# Reshaping a nanobody against Dyella VirB7

The target was VirB7 from Dyella, a putative lipoprotein of a type IV secretion system. The site spanned helices joined by a short glycine-containing turn, together with neighbouring strands and loops.

Target sequence: MKRLIAVALATLALAACSSGPSTDDVKAAVRKQMTAIGGSQAADLYAREIDAIKVLGCKSVDHGYECDVQGVGGVQRQRFVKTDDGWALAQ

Starting nanobody: QVQLQESGGGLVQPGGSLRLSCAASGFDVHYMMVSWVRQAPGEGREWVSSIEIPSPHVYYADSVKGRFTIARDNVKNTLYLLMDSLKSDDTAVYYCARMRDVEYFTQSWGQGTQVTVSS

A model of the two together, with the target as the first chain:
Amino acid sequence: MKRLIAVALATLALAACSSGPSTDDVKAAVRKQMTAIGGSQAADLYAREIDAIKVLGCKSVDHGYECDVQGVGGVQRQRFVKTDDGWALAQ
Amino acid sequence: QVQLQESGGGLVQPGGSLRLSCAASGFDVHYMMVSWVRQAPGEGREWVSSIEIPSPHVYYADSVKGRFTIARDNVKNTLYLLMDSLKSDDTAVYYCARMRDVEYFTQSWGQGTQVTVSS
């Protein structure tokens, strides 16, 4: 009787850490900027438009991440930077 | 693209009044909100007042309610801030700003006008 010893190679899949902003990160950044320009009332007033935001993808650039951001009016490329207070739209 | 220019700042005594103006030039046919935002020395920007477009609801920060009035002249494409009962705490650079579209995150800011309230 031949005993086959199967050596199971356990491949550890390294989880790719996303360093770019998520959809939730982008929504928070937009809320923060809306509050800065129009107070908390503006963020509340446009909550549906903010909640419709979806990040389609991001790529790293020299200063932050360039992301394709889908909203109610279409897709726009925007740049985001990480700050001490979370993600912010780059100007 | 729009260009914004504030004017009407100056030195005024406590209890005094000023009228700030923000003239817009250039091409900008779509915007949702126009605002006044101020920045005191050594501080971050503080939102002061806004008008929504096209339904002209107005909003004020609590610190200025009852003293400041935002108004818009649609014919001249000019935004005003009427400031009464001025206090030393109102000393700041005052900016006007426009939000065009939340999904495009486009904002336009002026260069600011200095208001100084001093005895």

Numbering runs sequentially along each chain, without an antibody scheme. All structures and outcomes here were computed, and no binding was measured.

Initially, the binder's Ser35, Trp47, Ala97, Gln107 and Trp109 surrounded target Ile37, while CDR3, the third binding loop, reached toward the strands. Each round tested substitutions on the running best, beginning with this design.

## Round 1: S50G and Y59R

With S50G and Y59R in CDR2, the nanobody was predicted to bind more weakly, and both were dropped. Ser50 had grazed target Ile37 and Gly38, and Tyr59 had rested against target Gln41. The variant could not be placed reliably, so its contacts offered no explanation.

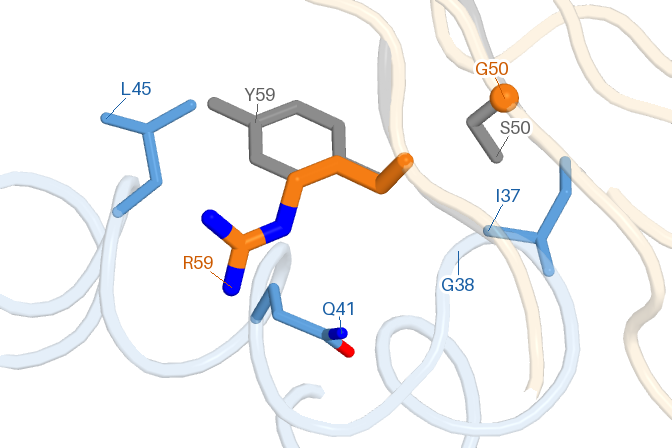
S50G and Y59R overlaid on the earlier pose near target Ile37, Gly38 and Gln41, with old side chains gray, new ones orange and target residues blue. Only one of the repeated predictions is pictured each time, with dashes for its possible hydrogen bonds; some don't hold up in repeat predictions, and the text doesn't count them.

## Round 2: M33L

M33L in CDR1 gave tighter predicted binding and was kept. Methionine had leaned on target Ala42, whereas leucine only brushed target Ile37, Gly38 and Ala42. Binder Tyr59 gained a hydrogen bond to the target's Gly38 backbone, although binder Gln107 lost one to target Gln33. The shorter, branched side chain may have helped its neighbours settle against the turn.

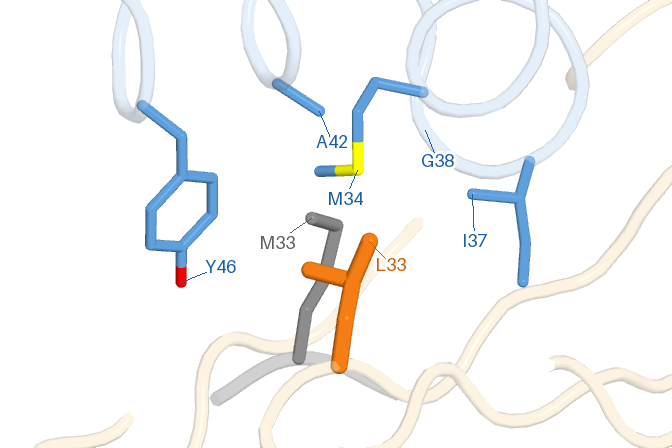
M33L beside target Ile37, Gly38, Ala42 and Tyr46.

## Round 3: R98F and Q107R

The CDR3 pair R98F and Q107R was predicted to bind more weakly and was discarded. Position 98 skimmed target Ile37 with either side chain. Gln107 had lain against target Gln33 and Ile37, but arginine made only glancing contact with target Gln91. Leaving the helix was a plausible cost, though the substitutions were not tested separately.

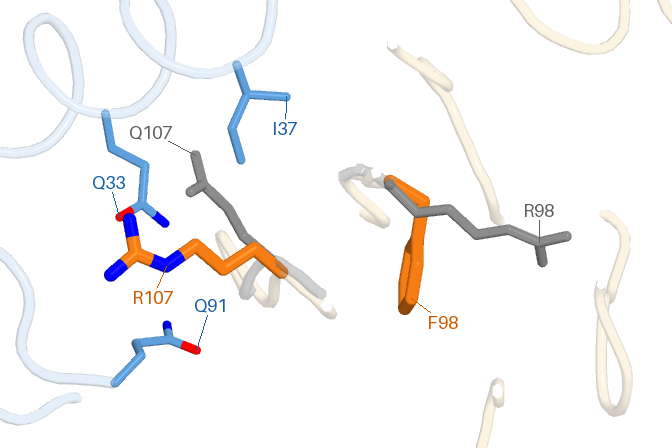
R98F and Q107R with target Gln33, Ile37 and Gln91.

## Round 4: H30N and Q107W

Predicted binding tightened with H30N and Q107W, and both joined the running best. Position 30 in CDR1 had no stable target contact before or after. Trp107 kept glutamine's contact with target Ile37 but not Gln33. Meanwhile, binder Trp47 and Ser50 gained hydrogen bonds to the target's Gly38 backbone as binder Tyr59 lost its own. A broad ring suits an isoleucine neighbour, but its contribution was not isolated here.

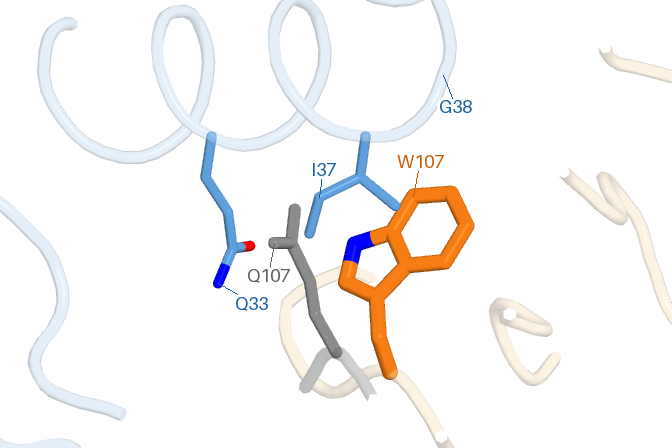
Q107W near target Gln33, Ile37 and Gly38.

## Round 5: S35N and M99I

Combining S35N in CDR1 with M99I in CDR3 weakened predicted binding, so neither was retained. Ser35 had hydrogen-bonded to the backbone of target Ile37; asparagine touched that residue and Gly38 without the bond. Met99 had reached target Met34 and Tyr46, while the shorter isoleucine reached only Tyr46. Either loss could have mattered.

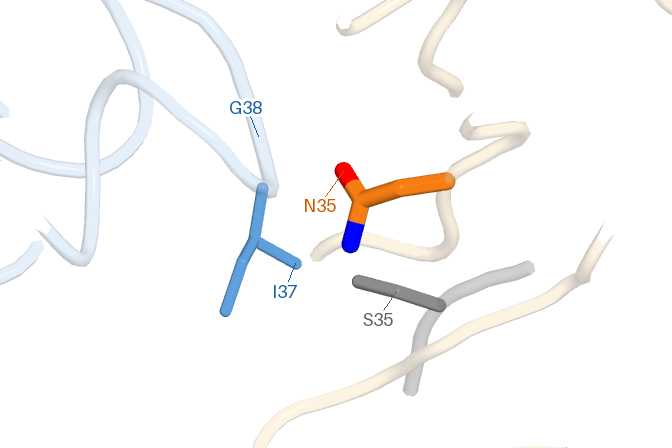
S35N next to target Ile37 and Gly38.

## Round 6: D101V and Y104F

The variant carrying D101V and Y104F in CDR3 was predicted to bind far more tightly and became the running best. Asp101 had lacked a steady partner, and Tyr104 by then lay against target Tyr46, Glu49 and Val72. Val101 took over that patch, while Phe104 moved among target Val26, Val30, Ile53, Val69, Gln78 and Leu89.

Burying a charge or hydroxyl is costly unless something replaces its bonds to water. Removing both probably let the loop sit more deeply in this largely hydrophobic surface, though neither substitution could be credited alone. Binder Glu52 and His57 also gained hydrogen bonds to target Tyr46 and Gln41, respectively.

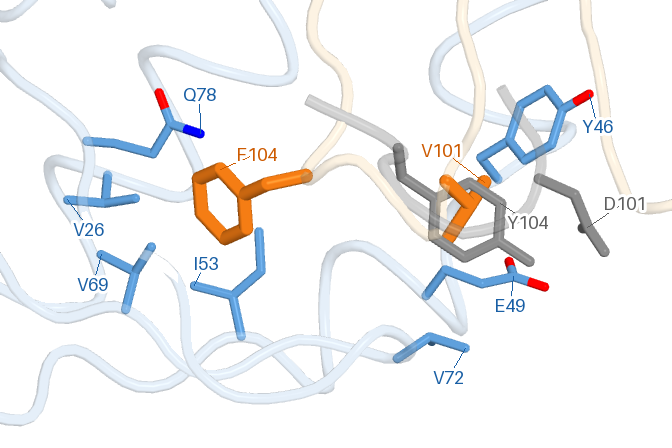
D101V and Y104F among target Val26, Tyr46, Glu49, Ile53, Val69, Val72 and Gln78.

## Round 7: L33G and E103N

L33G with E103N produced far weaker predicted binding and was rejected. Leu33 had come to rest on target Tyr46, whereas Glu103 in CDR3 only grazed target Gln76 and Gln78. Glycine may have left a gap, but without a dependable model of the complex this remained conjecture.

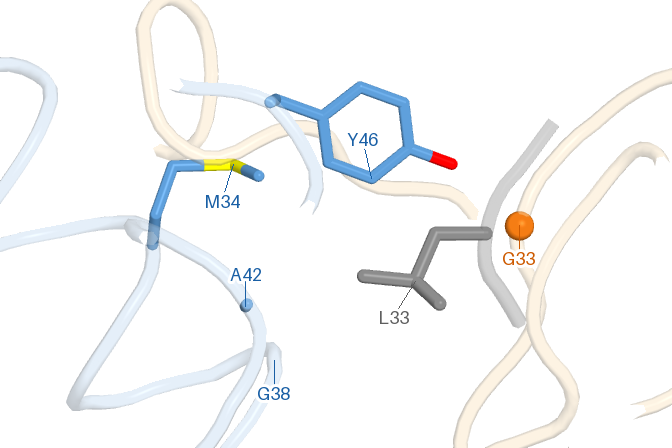
L33G overlaid on the earlier pose near target Met34, Ala42 and Tyr46.

## Round 8: W107F

W107F alone was predicted to bind more weakly, so tryptophan stayed. It had covered target Gln33, Met34, Ile37 and Gly38. Phenylalanine kept the first three, adding target Leu89 and a backbone hydrogen bond to target Gln91. However, binder Trp47 and Ser50 lost their bonds to target Gly38. The larger ring may have held the binder in better register with the turn.

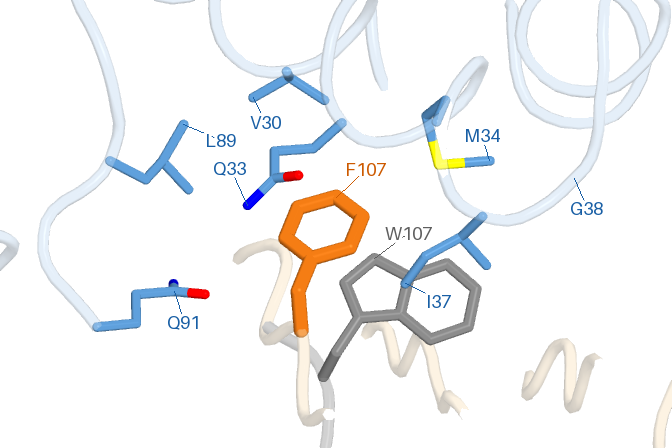
W107F with target Gln33, Met34, Ile37, Gly38, Leu89 and Gln91.

## Round 9: E52V and T106H

E52V and T106H left predicted binding about the same and were not adopted. In CDR2, valine gave up glutamate's hydrogen bond and close contact with target Tyr46. In CDR3, histidine lost threonine's faint contacts with target Gln78 and Leu89. The hydrogen bond therefore appeared dispensable.

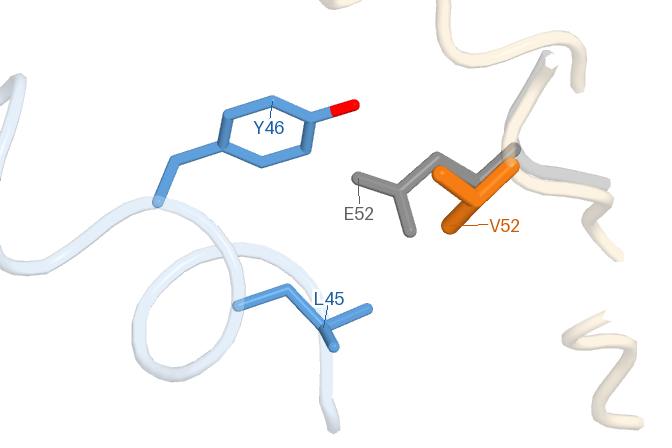
E52V beside target Leu45 and Tyr46.

## Round 10: P56G

P56G in CDR2 made little difference to predicted binding, and proline remained. Neither residue touched the target consistently, which fitted the result.

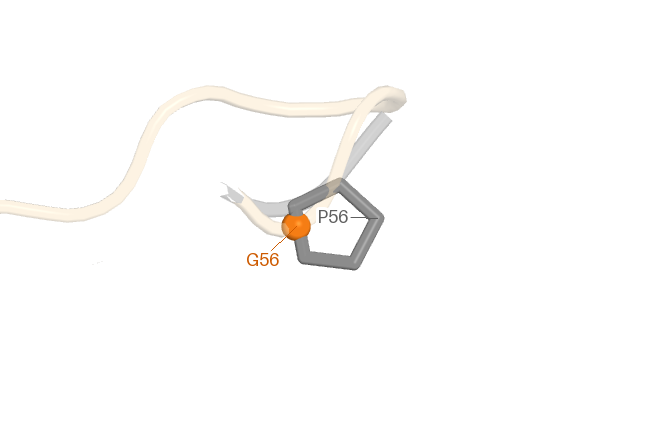
P56G, with no target residue close enough to draw.

## Round 11: T106H

Tested alone, T106H was predicted to bind about as tightly as the running best and was set aside. The light contacts with target Gln78 and Leu89 disappeared again, suggesting that they contributed little.

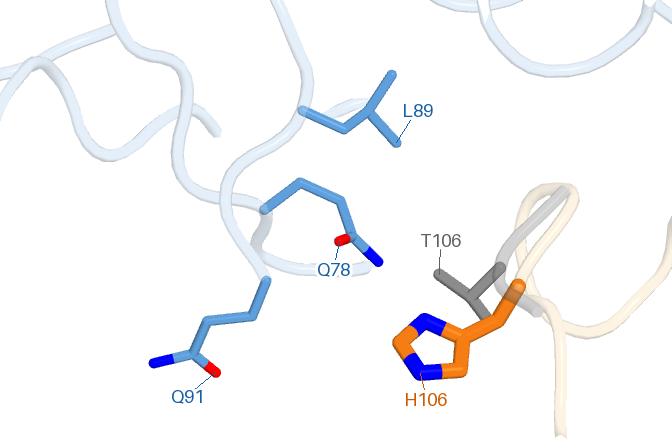
T106H near target Gln78, Leu89 and Gln91.

## Round 12: S35M and F104M

After S35M and F104M, the nanobody was predicted to bind far more weakly, and both were dropped. Met35 touched target Gly38 but lacked serine's bond to the Ile37 backbone, and binder Trp47 and Ser50 lost their bonds to the turn. Met104 contacted only target Val69 and Gln76, leaving most of phenylalanine's hydrophobic cluster. Both disruptions probably contributed.

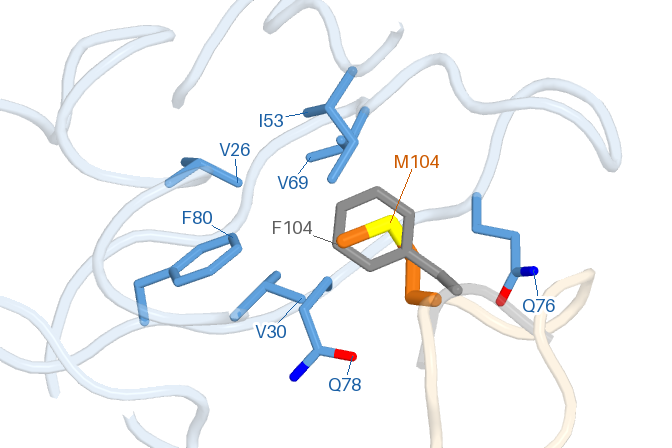
F104M among target Val26, Val30, Ile53, Val69 and Gln76.

## Round 13: E52F and F104N

E52F and F104N greatly weakened predicted binding, leaving the running best in place. Phe52 still touched target Tyr46, without the hydrogen bond. Asn104 bonded to the backbone of target Val69 and, through its own backbone, to target Gln78, but gave up phenylalanine's hydrophobic contacts. Because position 52 had tolerated valine, the small polar residue at 104 was the likelier cause.

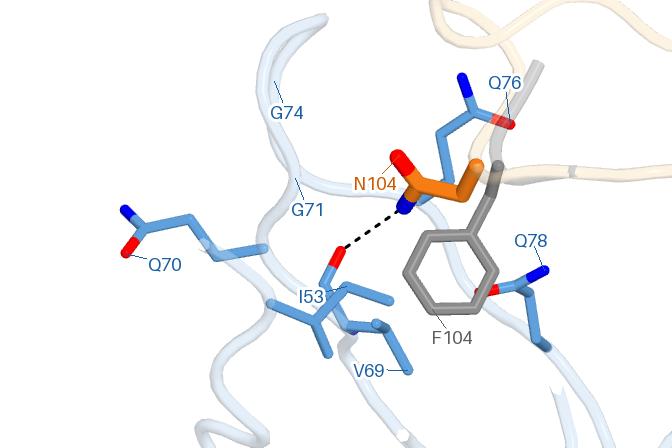
F104N with target Ile53, Val69, Gln76 and Gln78.

## Round 14: D28S

Predicted binding was essentially unchanged by D28S, which was not carried forward. This CDR1 position made no lasting target contact as either aspartate or serine.

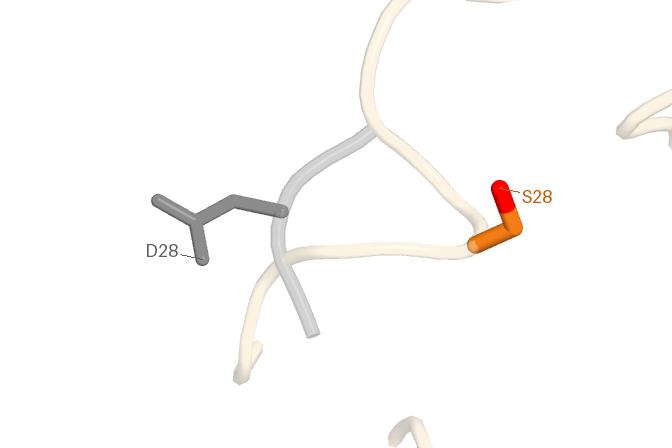
D28S, with the old binder overlaid on the new pose and no target residue near enough to draw.

## Round 15: S35Y and V102I

The design with S35Y and V102I was predicted to bind far more weakly and was discarded. In CDR3, Ile102 preserved valine's contact with target Gly73 and its backbone hydrogen bond to target Gln76. Tyr35 met target Gly38 and Ala42 but lost serine's bond to target Ile37, and the bonds from binder Trp47 and Ser50 again vanished. The bulky ring probably crowded the turn.

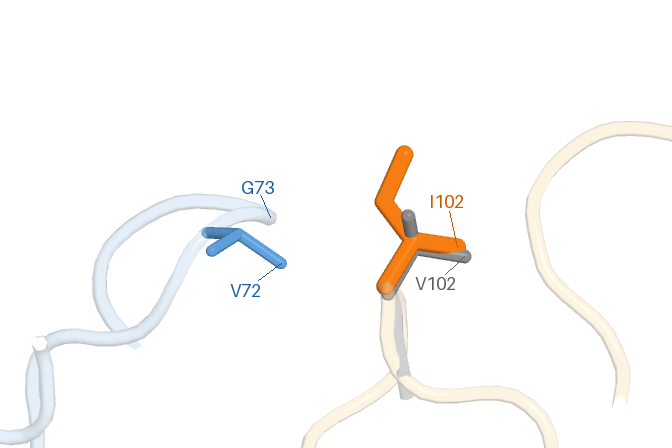
V102I beside target Val72 and Gly73.

## Round 16: Y31F and E103D

Y31F and E103D together had little effect on predicted binding, and neither was kept. In CDR1, Phe31 lost tyrosine's contact with target Tyr46, while Asp103 brushed target Gln76 and Gln78 as glutamate had. Neither position seemed to carry much of the interface.

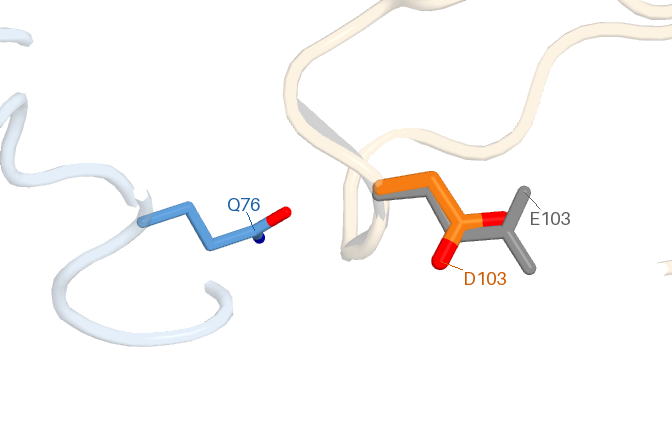
E103D near target Gln76.

## The final design

The overall best carried H30N, M33L, D101V, Y104F and Q107W. It was predicted to bind far more tightly than the starting nanobody, with a confidently modelled interface.

Final sequence: QVQLQESGGGLVQPGGSLRLSCAASGFDVNYMLVSWVRQAPGEGREWVSSIEIPSPHVYYADSVKGRFTIARDNVKNTLYLLMDSLKSDDTAVYYCARMRVVEFFTWSWGQGTQVTVSS

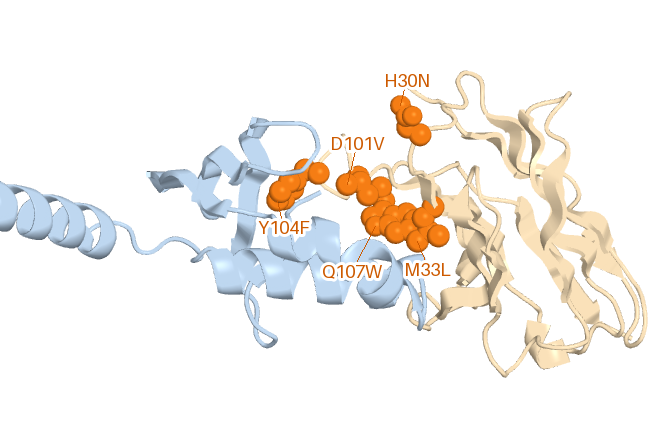
The final complex, with the target pale blue, the binder pale orange and side chains differing from the start as orange spheres.

## What this target wants from a binder

The predictions favored hydrophobic CDR3 side chains. Binder Phe104 occupied the cluster around target Val26, Val30, Ile53 and Val69, beside the untested Phe105. Binder Val101 and Met99, with Leu33 from CDR1, gathered around target Tyr46. At binder position 107, tryptophan was preferred to phenylalanine against the helix bearing target Ile37.

They also favored hydrogen bonds to the target's backbone at Ile37 and Gly38, supplied by the binder's small Ser35 and Ser50 and aromatic Trp47 and Tyr59.

The predictions argued against enlarging binder Ser35, replacing Phe104 with a flexible or polar residue, or trimming Leu33 or Ser50 to glycine, although each was tested alongside another substitution. Binder positions 28, 31, 56 and 106 tolerated the substitutions tried but offered no predicted gain.